Target, an Fe-S cluster protein from Bacteria candidate phyla: MSMYREQILDHYKNPRNRGRLDDFTHYSGKVSNPLCGDEVEVWVQMSIVNCQLSNIVAIGFDGHGCAICIASASLLTEWAKEKEIQEVEQMTSETVTDLLGISLTPVRLKCALLVRDALREALSRGVIM

Starting minibinder: PEPDDANLTPRERHRRLEEAQLRADLIYSALVNGEEPSDDELDDVAERLARAVAYSGSPGAAARVLRQLADMVAQNPGARELRRRAVRRMRARQ

A model of the two together, with the target as the first chain:
């Protein structure tokens, strides 16, 4: 457990990928958790290969949330870089909990899943013109 | 409470409350997975939570942490044993 404790705390205190991207192809809008009032948004820049979307090049997130939400957002956005769309679309709640390396109560799990939900929303909305 | 707690900015108070709650999440995970947190880990989390609640500038944030603790106690199979350990430790300190 101690290995995951330091990683999670680091990602909370020094979140990776926080901030709106200057260039992005997909945007989630604001996604919220009504139970705790957490709110996040996600920007994704996809690469284009042969006139088709290919791999995630960059991800940004922002918002206000509890520590588990922020730590999860940092870990998940790092994991999703360089992934193909199908890998991200196939992620489950277990994908997120495996990245965190911990078990959570149902309420805290919803907090941890918020950025996954936002990432799925961004990718489902299609390319921003 | 440490003397520096009285001089925290609202942002610093929020960060301490959130870190305390995250450390409580780590304790919950250890218990669910059959691990046993050390007495030092339990003391650290308890002290952080007490300070965070006492010096919270946001009643909503403090209430959220307290609800989280209630959920952790209610859903943890070892909640009774955790409470017993905490009581014994408080008595040993007096």
């Amino acid at each position: 457990m101690s290995m995951y404790r330091e990683q999670i705390l680091d990602h909370y205190k020094n979140p990776r990928n926080r901030g709106r991207l200057d260039d992005f192809t997909h945007y989630s809008g604001k996604v919220s958790n009504p139970l705790c009032g957490d709110e996040v948004e996600v920007w994704v820049q996809m690469s284009i290969v042969n006139c088709q979307l290919s791999n995630i090049v960059a991800i940004g997130f922002d918002g206000h949330g509890c520590a588990i939400c922020i730590a999860s957002a940092s870990l998940l956005t790092e994991w999703a870089k360089e992934k193909e769309i199908q890998e991200v679309e196939q992620m489950t709640s277990e994908t997120v909990t495996d990245l965190l390396g911990i078990s959570l109560t149902p309420v805290r799990l919803k907090c941890a899943l918020l950025v996954r939900d936002a990432l799925r929303e961004a990718l489902s909305r299609g390319v921003i013109m | 409470p440490e003397p520096d707690d009285a001089n925290l900015t609202p942002r610093e108070r929020h960060r301490r409350l959130e870190e305390a709650q995250l450390r409580a999440d780590l304790i919950y995970s250890a218990l669910v997975n059959g691990e046993e947190p050390s007495d030092d880990e339990l003391d650290d989390v308890a002290e952080r939570l007490a300070r965070a609640v006492a010096y919270s500038g946001s009643p909503g944030a403090a209430a959220r942490v307290l609800r989280q603790l209630a959920d952790m106690v209610a859903q943890n199979p070892g909640a009774r044993e955790l409470r017993r350990r905490a009581v014994r430790r408080m008595r040993a300190r007096q």

Every structure and effect described here comes from computational prediction, not from measurement.

## Trial 1: Q21, E35 and R64

With Q21->E, E35->I and R64->F in the binder, predicted binding is weaker. Q21 packs against target R108 and E35 against target M1, but their replacements only graze those partners. F64 loses the arginine's faint contact with target C36 and C66. Binder E18 also trades its hydrogen bond to the target's A67 backbone for one to Y12. Any of the changes could be responsible, and the starting sequence remains the working design.

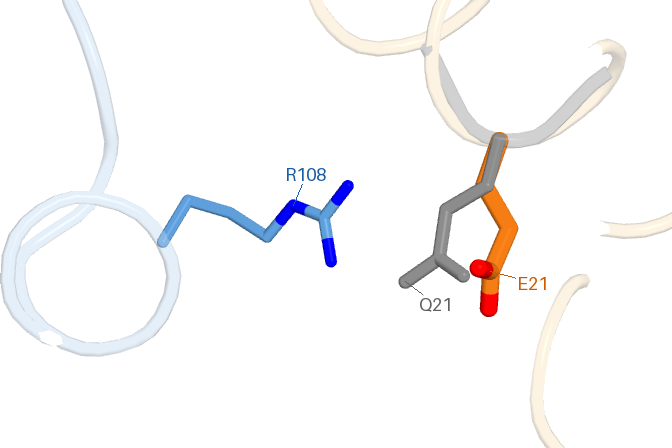
Q21->E beside target R108, with the old side chain in gray, the new one in orange and target residues in blue. Throughout, dashed lines are the polar contacts of just the one model drawn; the text counts only contacts that most of the models share.

## Trial 2: E19, L22 and Y28

E19->Y, L22->V and Y28->L make predicted binding much weaker. Binder E19 normally forms a salt bridge with target K13, L22 nestles among target I8, L9, Y12, A67 and I68, and Y28 lies along target S103 to T105. The variant has no reliable docked arrangement. Removing a charge and shrinking two packing side chains could each hurt, and the set is dropped.

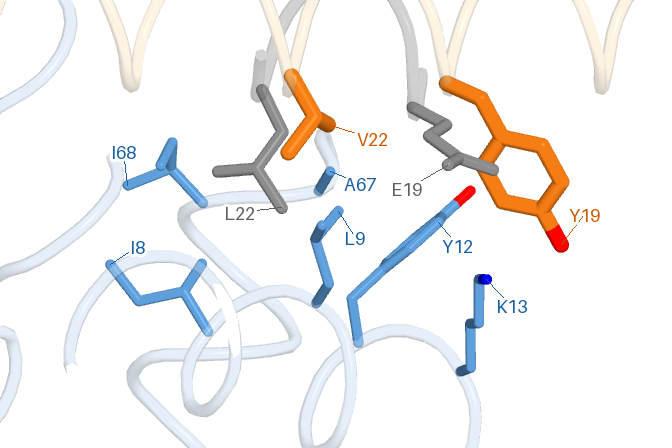
L22->V and E19->Y with target I8, L9, Y12, K13, A67 and I68.

## Trial 3: R15, L26 and N33

Predicted binding is far weaker after R15->G, L26->N and N33->S. Beforehand, binder R15 brushes target Y12, L26 packs against target R5 and I102, and N33 hydrogen-bonds to target S103. Afterwards, the binder cannot be placed with confidence. Glycine may loosen helix 2, and asparagine may be too polar beside I102, though neither is tested alone.

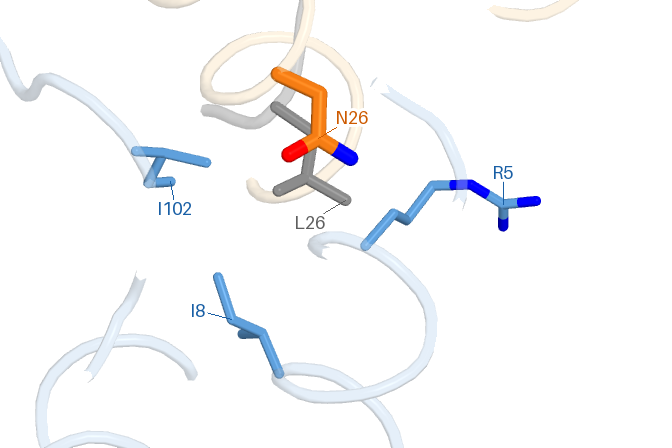
L26->N with target R5, I8 and I102.

## Trial 4: V32

V32->L gives much stronger predicted binding. Both side chains pack against target S103 from the far end of binder helix 2, so the contacts do not explain the gain. Leucine reaches farther and suits a helix better than valine does, which might steady this end of the interface. L32 enters the working design.

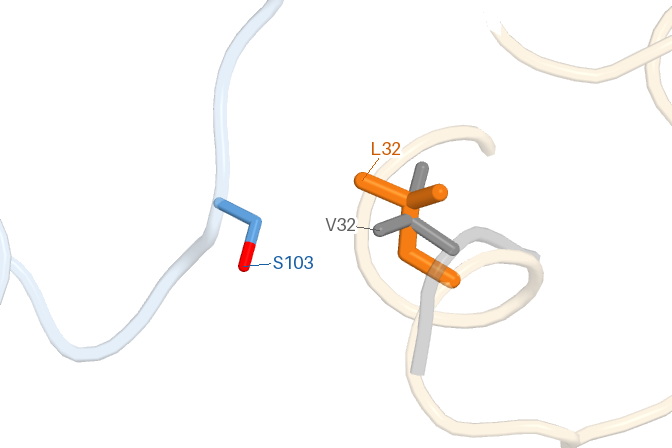
V32->L next to target S103.

## Trial 5: Q68

The change Q68->H leaves predicted binding far weaker. In the working design, Q68 on binder helix 4 only just reaches target R108, and histidine makes no lasting target contact. Elsewhere, binder D25 loses its packing on target L104, and Y28 on S103 and L104, although Q21 and N33 regain contacts. The stiffer ring may shift how helix 2 meets that target loop. Glutamine stays.

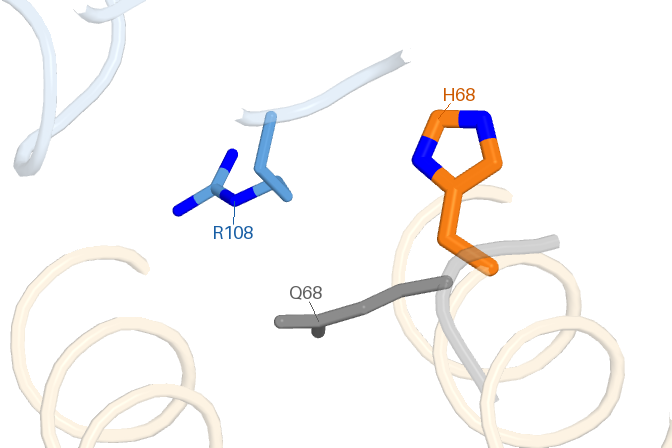
Q68->H near target R108.

## Trial 6: L26

With L26->I, predicted binding is about the same. Isoleucine keeps the leucine's packing against target R5, L9 and I102 and adds I8. This largely nonpolar patch seems to accept either shape, and the extra contact brings no evident benefit. The working design keeps leucine.

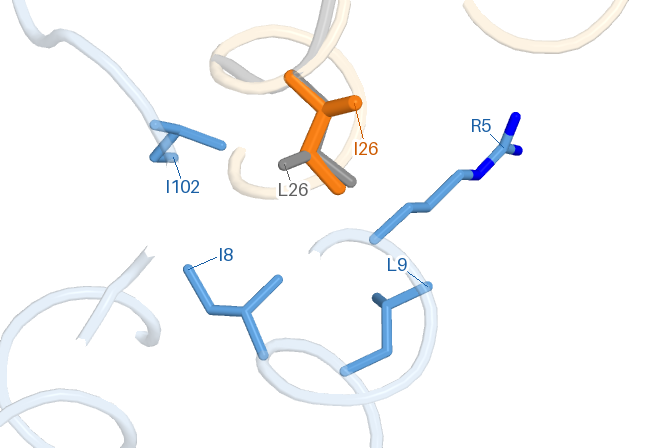
L26->I among target R5, I8, L9 and I102.

## Trial 7: P1

P1->N makes no appreciable difference to predicted binding. Neither residue holds a contact with the target from this loop at the binder's N-terminus, which probably explains the indifference. The change is not kept.

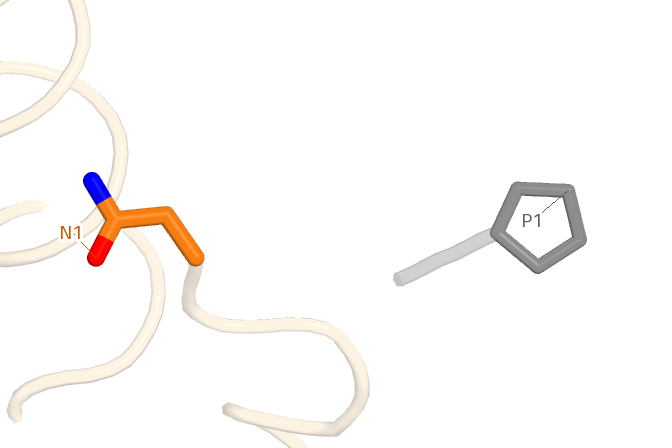
P1->N, with the old binder laid onto the new pose and no target residue close enough to draw.

## Trial 8: E18, I27 and L32

Predicted binding holds level with E18->D, I27->L and L32->W. Binder E18 packs against target C66 and A67 and hydrogen-bonds to the A67 backbone, whereas the shorter aspartate only skims that area. Position 27 stays off the interface, and W32 packs on target S103 as leucine does. The salt bridge from binder E41 to target R5 disappears, while binder R15 gains a backbone hydrogen bond to target Y12. Gains and losses may cancel, and nothing is carried forward.

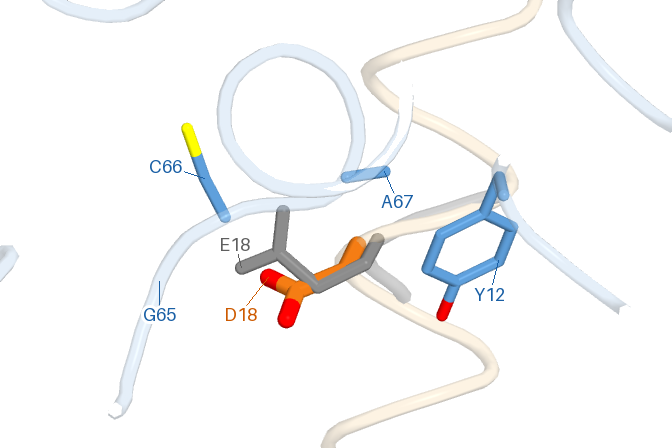
E18->D with target Y12, G65, C66 and A67.

## Trial 9: E19

On its own, E19->H makes predicted binding much weaker. The binder's glutamate both packs against target K13 and pairs with its positive charge. With histidine, no dependable pose emerges. A mostly neutral ring cannot replace that salt bridge, which suggests that the charge pair helps position the binder. E19 stays.

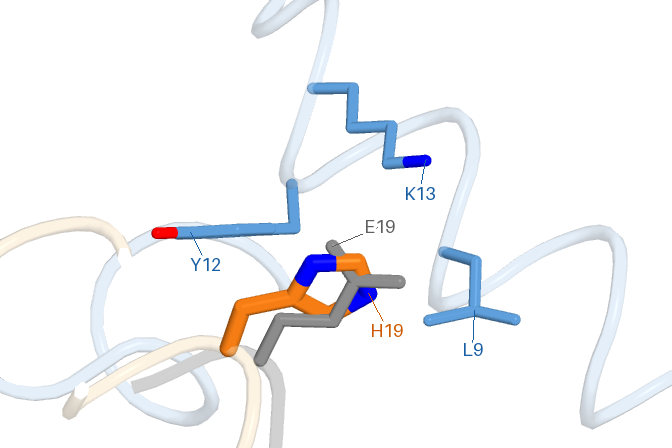
E19->H with target L9, Y12 and K13.

## Trial 10: E18, L26 and N33

Together, E18->D, L26->M and N33->Q leave predicted binding essentially unchanged. Binder D18 still packs on target A67 but loses the hydrogen bond. M26 keeps target L9 and exchanges R5 and I102 for M1, Y4 and I8, so a flexible hydrophobic side chain apparently finds other packing nearby. Q33 grazes target G101, where asparagine had no regular partner. The bridge from binder E41 to target R5 is again lost. The working design stands.

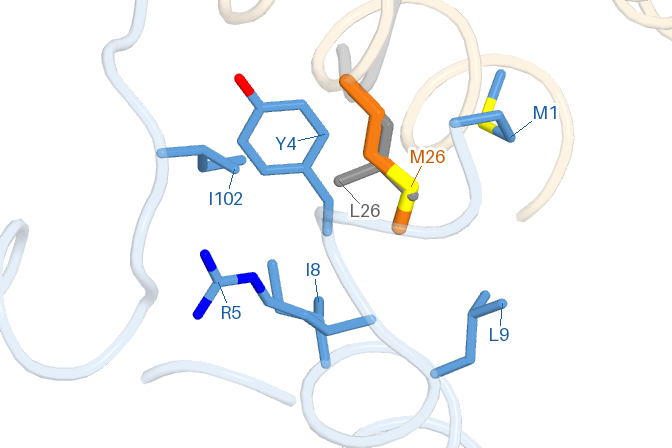
L26->M with target M1, Y4, R5, I8, L9 and I102.

## Trial 11: E19, L22 and R23

Much weaker predicted binding follows E19->T, L22->M and R23->K, and the complex has no trustworthy pose. Threonine removes the binder's charge partner for target K13, and methionine replaces the leucine seated among target I8, L9, Y12, A67 and I68. Lysine keeps the positive charge of R23, which packs on target L9 close to K13. Losing E19 could be enough, as the histidine variant suggests, so the other changes cannot be judged. All are discarded.

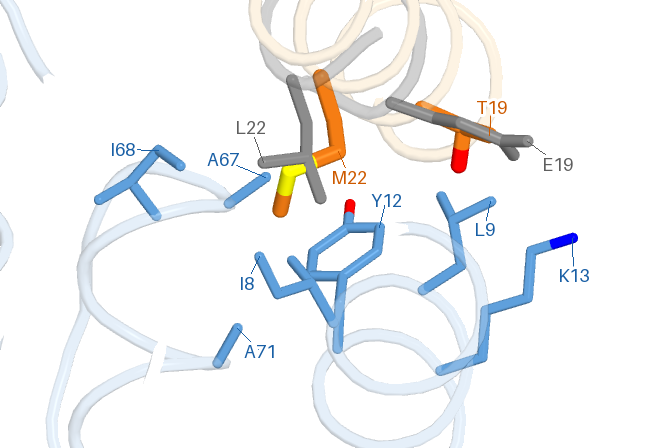
L22->M and E19->T with target I8, L9, Y12, K13, A67, I68 and A71.

## Trial 12: Y28

Y28->R makes predicted binding far weaker. The binder's tyrosine packs along target S103, L104 and T105. Arginine retains the latter two and hydrogen-bonds to the S103 backbone, but binder D25, S29 and Q75 lose packing on target L104, S103 and P106, respectively. A broad aromatic ring may support this part of the interface better than a flexible, charged chain. Y28 is retained.

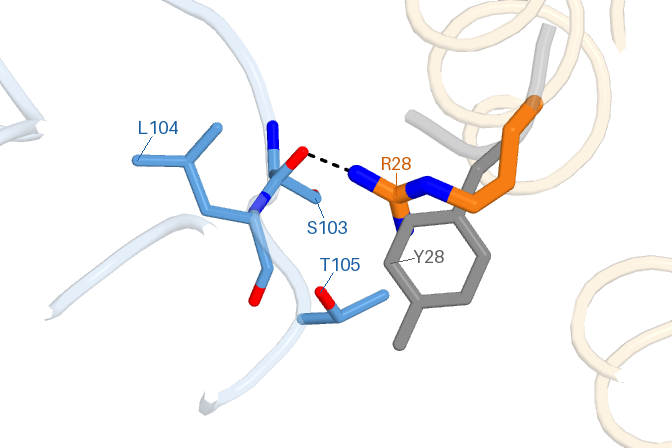
Y28->R against target S103, L104 and T105.

## Trial 13: H14, N33 and R93

After H14->F, N33->S and R93->Y, predicted binding is much as before. Binder F14 brushes target G65 just as histidine does, and positions 33 and 93 have no persistent target contact before or after. The new aromatic rings seem to have little to pack against, and the set is not adopted.

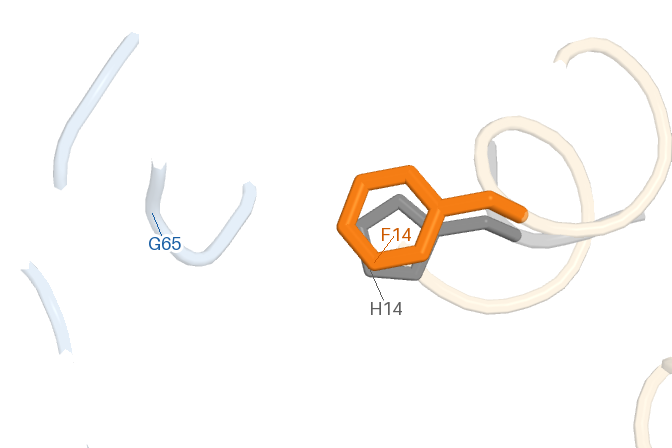
H14->F near target G65.

## Trial 14: L26, N33 and M72

L26->I, N33->Q and M72->L yield stronger predicted binding. Binder I26 again adds target I8 to its partners, Q33 has no steady partner, and L72 lightly touches target T105, as methionine does. Nearby on binder helix 4, D71 now hydrogen-bonds to and packs against T105, and Q75 packs there too. Since L26->I alone was neutral, a resettling of helix 4 around L72 is plausible, but that change is never isolated. All three join the working design.

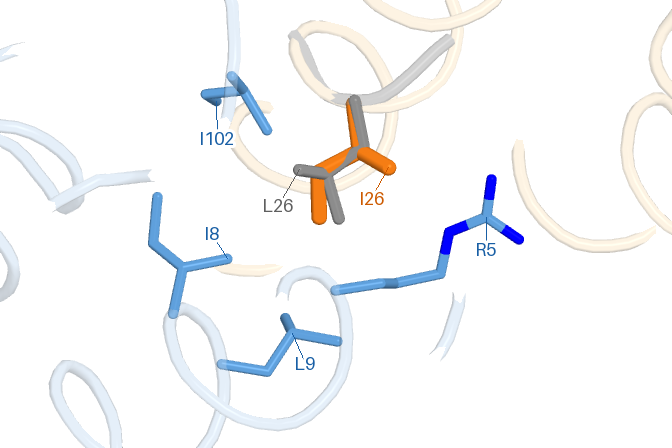
L26->I with target R5, I8, L9 and I102.

## Trial 15: Q21, S29 and Q33

With Q21->M, S29->N and Q33->P, predicted binding becomes much weaker. Binder Q21 has only a marginal contact with target R108 and Q33 has no steady one, but S29 fits against target I102 and S103 and hydrogen-bonds to the S103 backbone. The variant finds no convincing position on the target. Asparagine may crowd the serine's site, or proline may distort the end of helix 2. The changes are set aside.

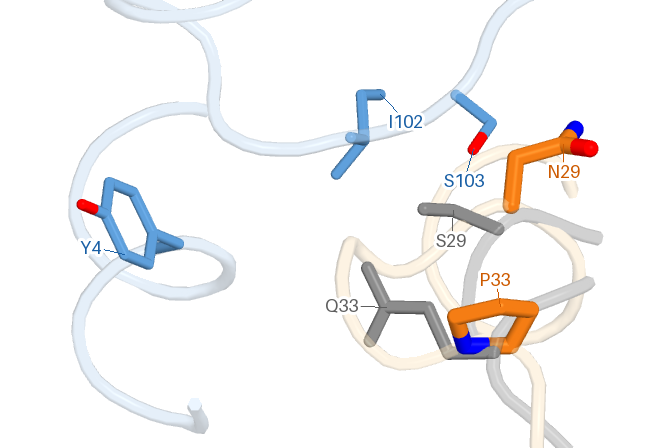
S29->N and Q33->P with target Y4, I102 and S103.

## Trial 16: Q33

Q33->E leaves predicted binding about where it was. The binder's glutamine has no lasting target contact, and glutamate only brushes target R5. The opposite charges form no salt bridge, perhaps because they meet too loosely. Q33 stays.

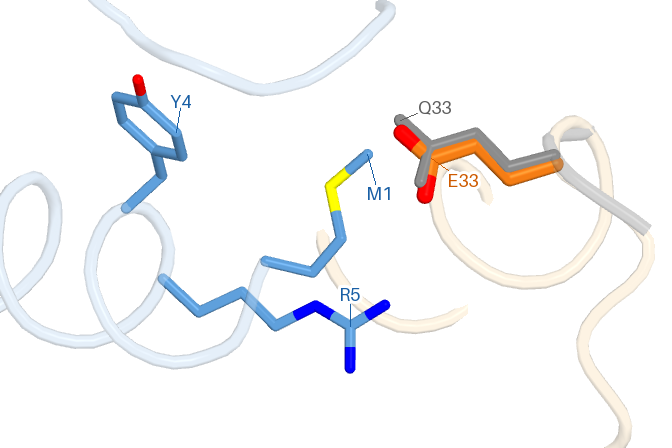
Q33->E near target M1, Y4 and R5.

## What the target wants

The best design comes from trial 14 and carries L26->I, V32->L, N33->Q and M72->L. Its modelled interface is confident, and its predicted binding is much stronger than at the start.

Final sequence: PEPDDANLTPRERHRRLEEAQLRADIIYSALLQGEEPSDDELDDVAERLARAVAYSGSPGAAARVLRQLADLVAQNPGARELRRRAVRRMRARQ

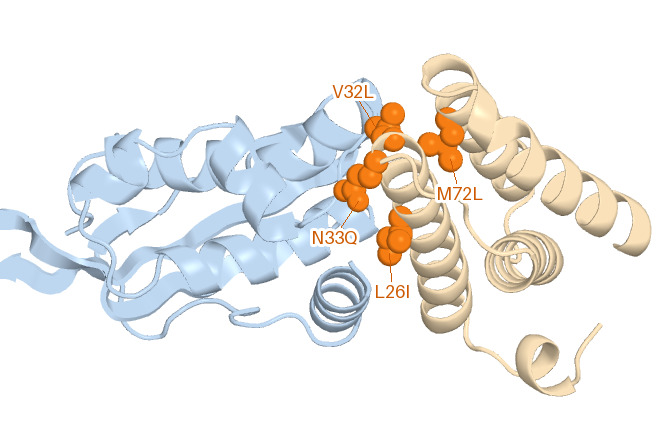
The whole final complex, with the target in pale blue, the binder in pale orange and side chains that differ from the start as orange spheres.

The predictions favor a binder whose helix 2 lays hydrophobic side chains across the target. L22 sits among target I8, L9, Y12, A67 and I68, with leucine, isoleucine or methionine beside it at position 26. Acidic residues flank this core: binder E19 pairs with target K13, and D25 with R108. E19 has the firmer support, since every variant lacking it fares badly and D25 is never changed.

Along the target's I102 to T105 loop, the favored binder has an aromatic Y28 and a small, hydrogen-bonding S29. Leucine is preferred to valine at position 32, although L32 makes no prominent contact in the final model. Helix 4 adds support through binder D71 and Q75 at target T105 and P106.

Binder positions 1, 14, 18, 27, 33 and 93 tolerate at least some substitution. The clearest changes to avoid are histidine at 19 or 68 and arginine at 28. Glycine or proline in helix 2, a polar residue at 26 and replacements for L22 or S29 are also suspect, though they are only seen alongside other changes.